Researcher: The target is the cell division protein FtsA from Chloroflexota, possibly just one domain: MKRRQIAAIDVGTSKICTVMADTENGDLRILGVGVVPSRGLQKGMVVNLNEAKEAIRESVSMAENCWL

The starting nanobody, numbered sequentially along its chain, is: QVQLVESGGGSVQAGGSLRLSCAASGNTSSLNTMGWFRQGPGKEREGVASILILFDVTYYTDSVKGRFTISQDNAKNTIYLQMNSLKPEDTAMYFCAGSRSVNLKLGLPSAYDYWGRGTQVTVSS

Modelled complex:
């Protein structure tokens, strides 16, 4: 009965998606999801670092506050 | 090619603090994500903390939130793990890991391209 926490952040040009999950002996359980529009990025390039940081943190905060 | 070297491990009593360092060398501009994993005796390697280098965005496994802090010094190509309020269950070999991907993946060792050799942390009761 081992639990392992997994989190993934996908930083895309259009959207930033954060997924939080855990596993128990191979069974995946989604704990939260946060999806926000990307800001500060164009075609994979950082054009405004502070906007990009803020958008990523919003995605994470949304996932952490999600009740699934 | 990137080399990762951990330091700062050691023995402390429960409630104590340690600060781990991981110095990166080689083609360090290819590193977009770095993090710390740990492996206790007879246990699977687990993710502890990760950081998106460019964005300075951090993430922690629940068991260390509020006690451990990952940080970086980009001028030195180094990340740190400040470990406070240590518990005996924190005893493990701690590994630094790095990835060329901008996507953070805590808890998935296969997502990391580069690994250090590890530094031992022992917390006695």
């Amino acid at each position: 009965m081992k639990r392992r926490q997994i989190a993934a952040i996908d930083v895309g040009t259009s959207k930033i998606c954060t997924v939080m999950a855990d596993t128990e002996n191979g069974d995946l359980r989604i704990l939260g999801v946060g999806v926000v529009p990307s800001r500060g990025l164009q075609k994979g390039m950082v054009v405004n670092l502070n906007e990009a940081k803020e958008a990523i943190r919003e995605s994470v905060s949304m996932a952490e506050n999600c009740w699934l | 090619q990137v080399q990762l070297v951990e330091s700062g491990g050691g023995s402390v009593q429960a409630g104590g603090s340690l600060r781990l360092s991981c110095a990166a060398s080689g083609n360090t501009s290819s590193l977009n994500t770095m993090g710390w994993f740990r492996q206790g005796p007879g246990k699977e390697r687990e993710g502890v903390a990760s950081i998106l280098i460019l964005f300075d965005v951090t993430y922690y496994t629940d068991s260390v939130k509020g006690r451990f802090t990952i940080s970086q010094d980009n001028a030195k190509n180094t990340i740190y793990l400040q470990m406070n309020s240590l518990k005996p269950e924190d005893t493990a070999m701690y590994f630094c890991a790095g990835s060329r991907s901008v996507n953070l993946k805590l808890g998935l060792p296969s997502a990391y391209d580069y690994w250090g050799r590890g530094t031992q942390v022992t917390v006695s009761s």

What is the site like?

Modeller: It combines target strands, including Ile6 to Ile9, with a helical face from Leu49 to Glu64 and nearby loops. Every structure and binding effect here is computed, not measured. The starting nanobody, our first incumbent, has no reliable placement, so its contacts are unknown.

Researcher: In the nanobody's CDR2, take Phe55 to Tyr and Tyr59 to Val. Predict the consequence for target engagement.

Modeller: Probably weaker engagement. This mutant also lacks a dependable pose, so contacts offer no explanation.

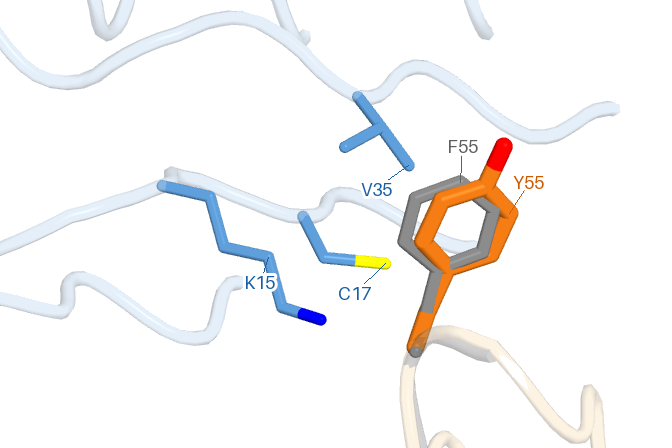
Phe55 to Tyr near target Lys15, Cys17 and Val35, with old side chains gray, new ones orange and target residues blue. Here and below, any dashes link polar atoms that lie close in one sampled model; only those that persist from model to model count as bonds in the text.

Researcher: True or false: Val57 to His in CDR2, with Leu106 to Val in CDR3, strengthens predicted binding.

Modeller: False; it weakens. The placement stays uncertain, and neither replacement can be singled out.

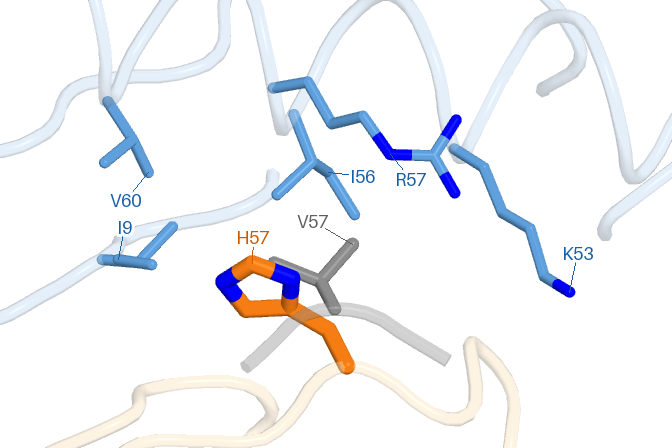
Val57 to His near target Lys53, Ile56 and Arg57.

Researcher: Is Asn103 to Ile, in CDR3, a predicted upgrade or downgrade?

Modeller: A downgrade, again without a trustworthy pose to interpret.

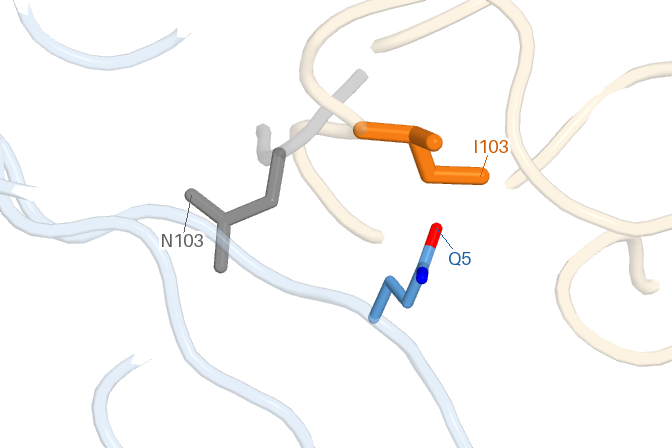
Asn103 to Ile near target Gln5.

Researcher: What is the expected affinity change for Val57 to Ile with CDR3's Val102 to Asn?

Modeller: An increase, and this becomes the incumbent. A credible pose appears, with Ile57 against target Ile56 and Arg57, and Asn102 grazing target Ile9 and Val11. The longer isoleucine may reach the helix better, though either replacement could be responsible.

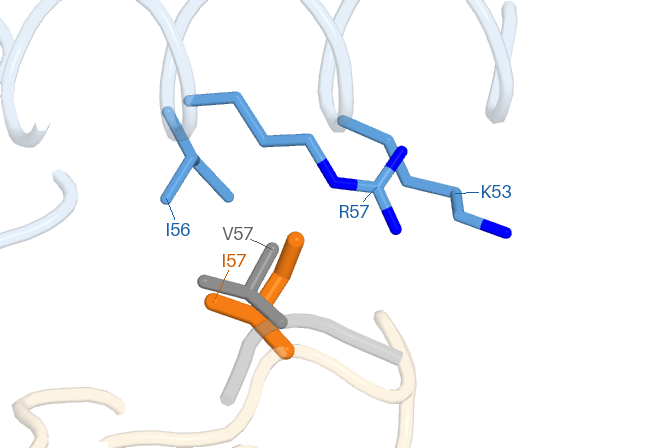
Val57 to Ile beside target Lys53, Ile56 and Arg57.

Researcher: Leu106 rests on target Ala7 and pairs backbones with it. What's the predicted effect of Leu106 to Arg?

Modeller: Negative, strongly. The pose becomes unreliable. A long, charged side chain may be hard to accommodate against this nonpolar stretch.

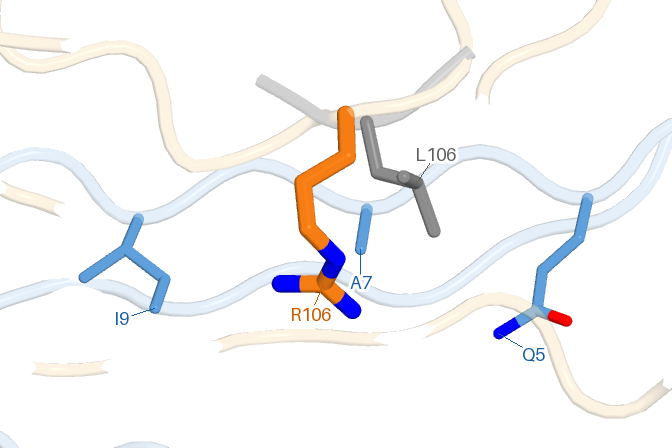
Leu106 to Arg near target Gln5, Ala7 and Ile9.

Researcher: Asn102 brushes target Ile9 and Val11, while CDR3's Leu104 packs against Ile9 and hydrogen-bonds to its backbone. Predict engagement after Asn102 to His and Leu104 to Phe.

Modeller: Probably weaker. Both rings keep the old contacts, and nanobody Asp62 gains a hydrogen bond to target Gln5, so the contacts don't explain the decline.

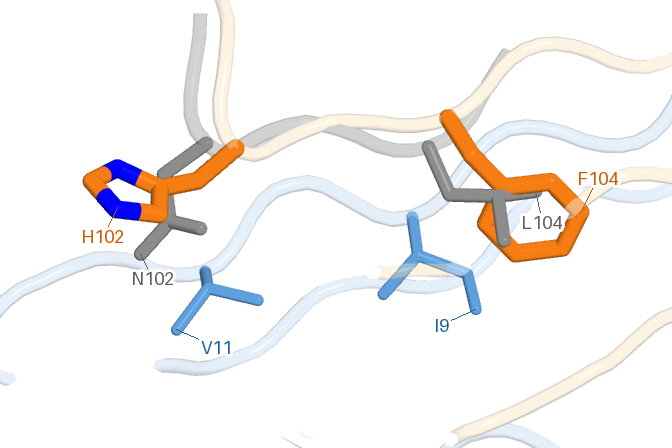
Asn102 to His and Leu104 to Phe beside target Ile9 and Val11.

Researcher: In CDR3, Asn103 touches target Asp10 and bonds to Val11's backbone, Leu106 pairs with target Ala7, and Leu108 touches target Ile6. True or false: Asn103 to Ile, Leu106 to Pro and Leu108 to Trp together strengthen predicted binding.

Modeller: True, and all three carry forward. The pose shifts: Asn102 now pairs backbones with target Ile9, and Leu104 with Ala7. Ile103 meets target Ile6, Pro106 grazes Gln5, and Trp108 covers Arg4, Ile6, Asp22, Thr23 and Leu28. CDR2 loses some helix contacts. Proline lacks a backbone NH, which may encourage the new strand alignment, but credit can't be divided. Ile103 alone hurt the starting design, so context seems to matter.

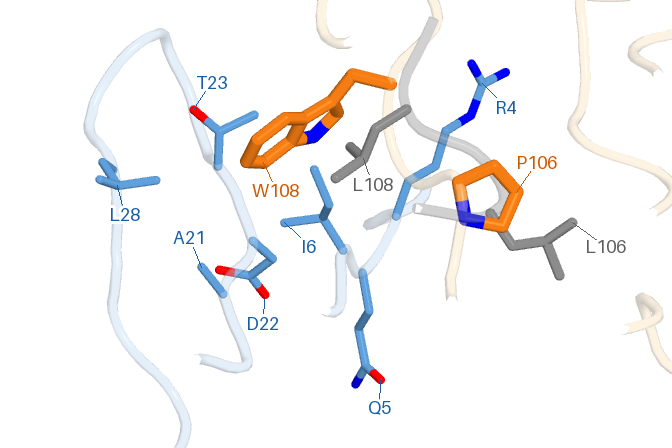
Leu108 to Trp and Leu106 to Pro near target Gln5, Ile6, Thr23 and Leu28.

Researcher: Given that broad patch under Trp108, is Trp108 to Tyr a predicted upgrade or downgrade?

Modeller: Neither; a sideways move, and Trp stays. Tyrosine keeps target Arg4 and Thr23, hydrogen-bonding to the latter's side chain and backbone. Those bonds may offset the lost packing.

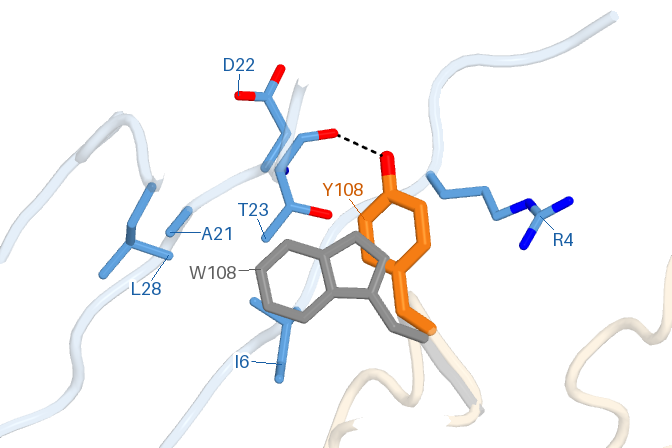
Trp108 to Tyr near target Arg4, Ile6 and Thr23.

Researcher: Leu104 pairs with target Ala7 and leans on Val60. What affinity change is expected for Leu104 to Asp?

Modeller: A large decrease. Aspartate still bonds to Ala7, but gives up Val60 and sits near the like-charged target Glu64. Neighbouring nanobody Lys105 loses its hold on the strand. Repulsion and lost hydrophobic contact are plausible causes.

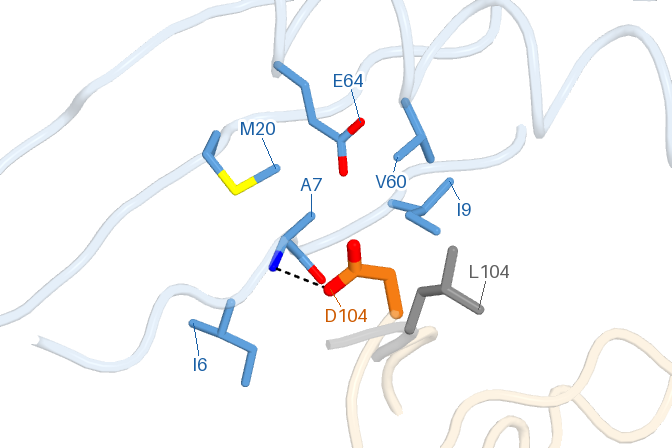
Leu104 to Asp near target Ala7, Val60 and Glu64.

Researcher: CDR2's Leu52 only skims target Ile9. What's the predicted effect of Leu52 to Val?

Modeller: Negative. The shorter valine makes no lasting target contact. Leucine's light touch may matter, or it may support the loop.

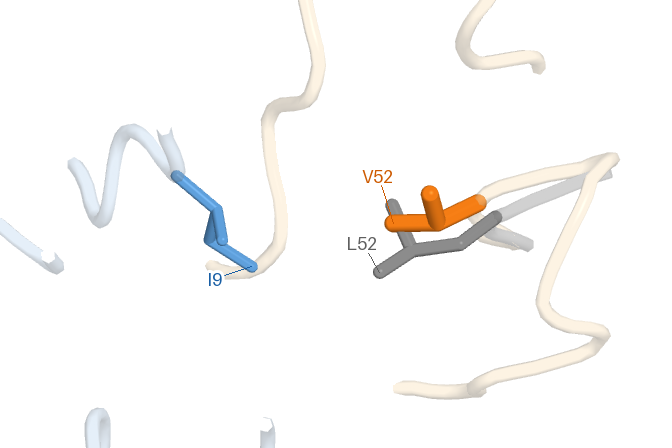
Leu52 to Val near target Ile9.

Researcher: Lys105 touches target Ile6, Ala7 and Met20, pairs backbones with Ala7 and forms a salt bridge with Glu64. Trp108 covers its patch around target Leu28. Predict engagement after Lys105 to Trp and Trp108 to Thr.

Modeller: Probably far weaker, with no dependable pose. Removing a positive charge and a broad ring together may cost two anchors.

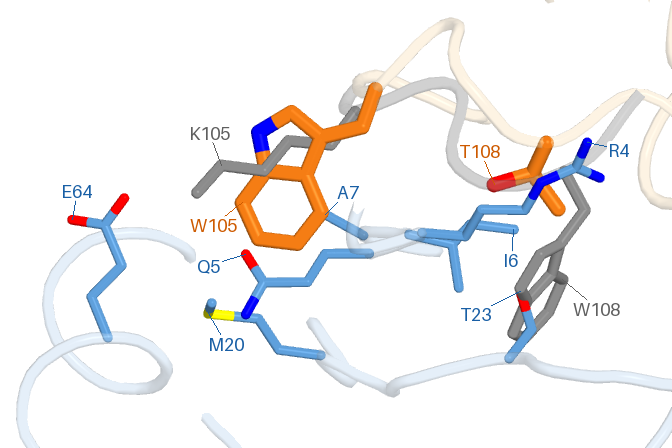
Lys105 to Trp and Trp108 to Thr near target Ile6, Thr23 and Glu64.

Researcher: CDR3's Gly107 shares a backbone hydrogen bond with target Gln5. True or false: Gly107 to Leu strengthens predicted binding.

Modeller: False; it gets much weaker. Leucine touches target Arg4 and Gln5, but that backbone bond disappears, as does Lys105's with target Ala7. Strand pairing may depend on glycine's small size or flexibility.

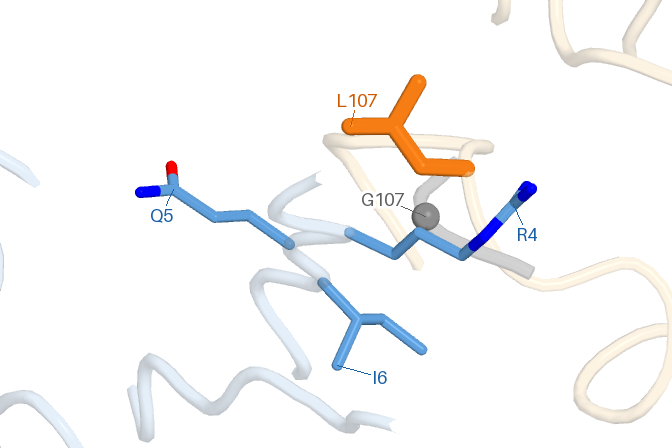
Gly107 to Leu beside target Arg4, Gln5 and Ile6.

Researcher: CDR3's Tyr112 has no persistent target contact. Is Tyr112 to Trp a predicted upgrade or downgrade?

Modeller: A large upgrade, and the new incumbent. Tryptophan makes no lasting contact either, but Lys105 gains packing and a hydrogen bond with target Gln5. The bigger ring may brace CDR3, although the contacts don't establish that.

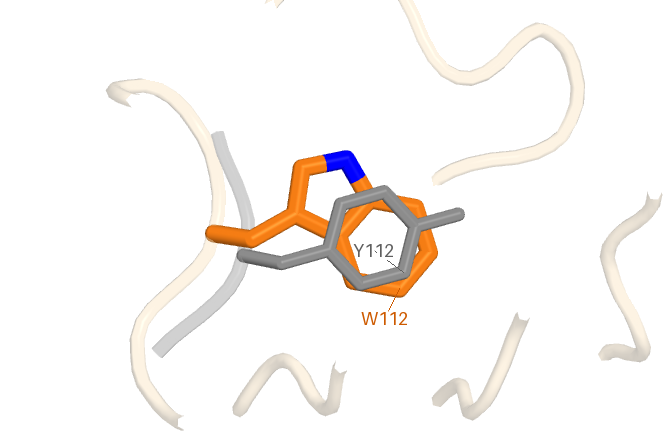
Tyr112 to Trp, with no target residue close enough to draw.

Researcher: Ile103 touches target Ile6, Lys105 holds target Gln5 to Ala7 and Glu64, and Trp108 covers target Ile6, Asp22, Thr23 and Leu28. What affinity change is expected for Ile103 to Trp, Lys105 to Tyr and Trp108 to Tyr?

Modeller: A large decrease. Trp103 adds target Ala8, and Tyr108 bonds to Thr23's backbone. Tyr105 hydrogen-bonds to Glu64, but the salt bridge and Ala7 backbone pairing go. Since Tyr108 alone was about neutral earlier, suspicion falls on the other two.

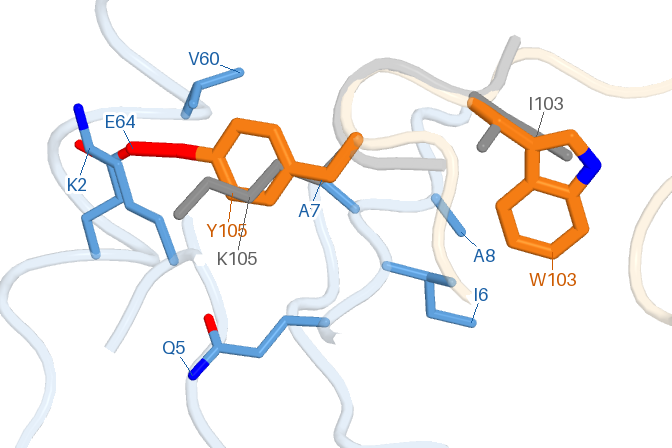
Lys105 to Tyr and Ile103 to Trp near target Ile6, Ala7 and Glu64.

Researcher: Asn102 lies against target Ile9, bonded backbone to backbone. What's the predicted effect of Asn102 to Ser?

Modeller: Negative, severely, with no reliable pose left. Serine can make the same backbone bond, so asparagine's side chain probably contributes packing or loop shape.

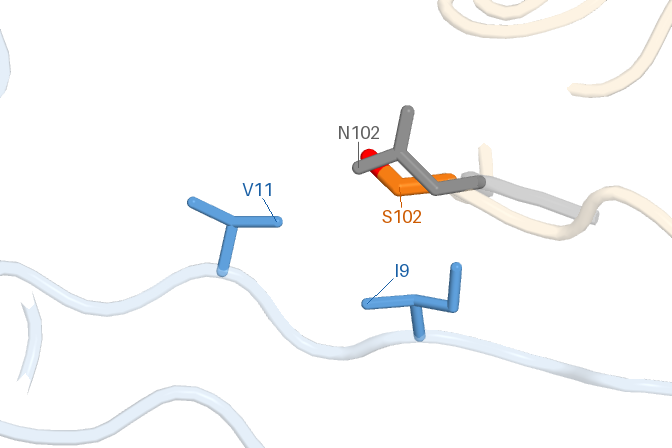
Asn102 to Ser near target Ile9 and Val11.

Researcher: Ile57 contacts target Lys53 and Ile56, and Gly107 pairs with target Gln5. Predict engagement after Ile57 to Val and Gly107 to Phe.

Modeller: Probably far weaker, despite a new salt bridge between nanobody Asp56 and target Lys53. Valine keeps both helix contacts. Phe107 touches target Arg4 and Gln5, but the same two backbone bonds vanish as with Leu107, suggesting that bulk there is the trouble.

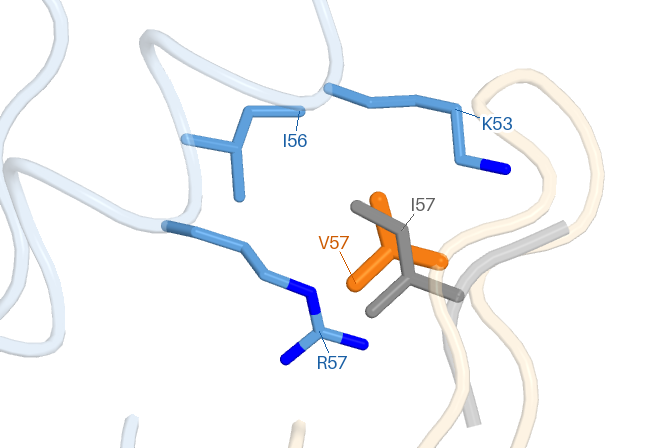
Ile57 to Val beside target Lys53, Ile56 and Arg57.

Researcher: Phe55 nestles among target Val11, Val46, Ala52 and Ile56, Ile57 lies on the helix, and Lys105 links the target strand to Glu64. True or false: Phe55 to Lys, Ile57 to Gln and Lys105 to Arg strengthen predicted binding.

Modeller: False; it falls sharply and the placement becomes uncertain. Arginine preserves the charge, so losing two hydrophobic side chains is a plausible cause, though it isn't isolated.

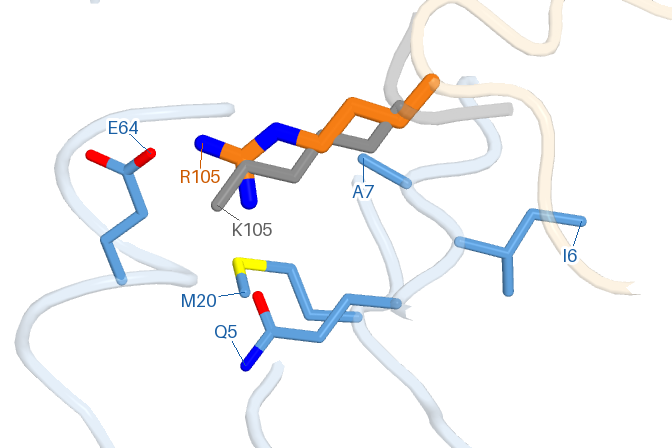
Lys105 to Arg near target Gln5, Ala7 and Glu64.

Researcher: Trp108 spans target Ile6, Asp22, Thr23 and Leu28. Is Trp108 to Ala a predicted upgrade or downgrade?

Modeller: A downgrade. Only a hydrogen bond from its backbone to target Thr23 is seen. Alanine presumably covers too little of a surface that either aromatic ring can use.

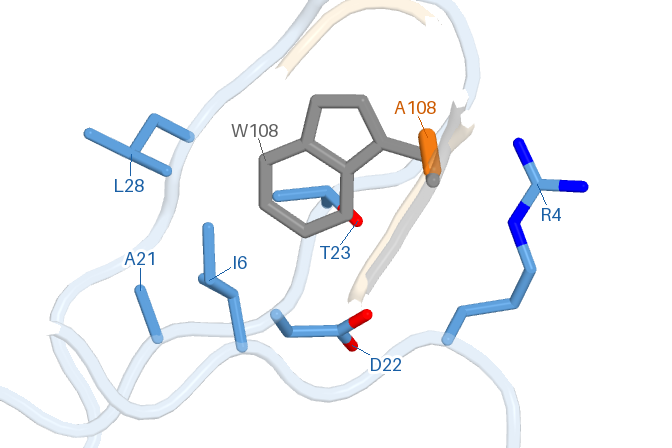
Trp108 to Ala near target Ile6, Thr23 and Leu28.

Researcher: Phe55 occupies its nonpolar pocket, Gly107 pairs with target Gln5, and CDR3's Pro109 brushes target Arg4. What affinity change is expected for Phe55 to Gln, Gly107 to Asp and Pro109 to Glu?

Modeller: A large decrease, without a credible pose. Losing the ring and the glycine could each hurt, and glutamate's own effect is unknown.

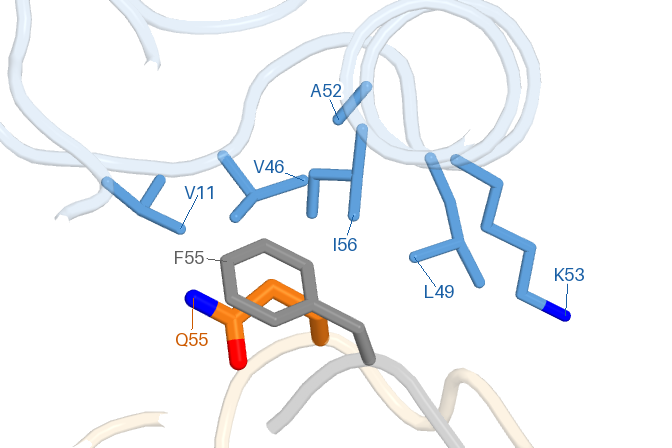
Phe55 to Gln among target Val11, Val46, Ala52 and Ile56.

Researcher: Which design comes out best overall?

Modeller: The one carrying Val57 to Ile, Val102 to Asn, Asn103 to Ile, Leu106 to Pro, Leu108 to Trp and Tyr112 to Trp. It is predicted to bind far better than the start, with a confidently modelled interface: QVQLVESGGGSVQAGGSLRLSCAASGNTSSLNTMGWFRQGPGKEREGVASILILFDITYYTDSVKGRFTISQDNAKNTIYLQMNSLKPEDTAMYFCAGSRSNILKPGWPSAWDYWGRGTQVTVSS

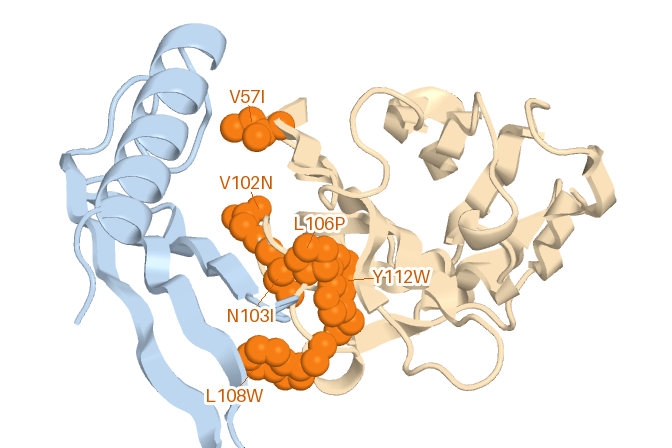
The whole final complex, with the target pale blue, the nanobody pale orange and side chains changed from the start as orange spheres.

Researcher: What does this target want from a binder?

Modeller: The predictions favor a CDR3 that pairs backbones with target Gln5, Ala7 and Ile9. That arrangement uses Asn102 against Ile9, hydrophobic Ile103 and Leu104 against Ile6 and Val60, positive Lys105 towards Glu64, and glycine at 107. Position 108 suits an aromatic ring, Trp or Tyr, and Trp112 seems to help indirectly.

In CDR2, they favor hydrophobic side chains: Leu54 on target Val46, Phe55 in its pocket, Ile57 on the helix and Leu retained at 52. Framework Glu44 adds a salt bridge to target Arg4.

They disfavor negative charge at 104, bulk at 107, and smaller residues like Ser102 or Ala108. Polar replacements at 55 and 57 and aromatics at 105 also look unfavorable, though those appear only in combinations.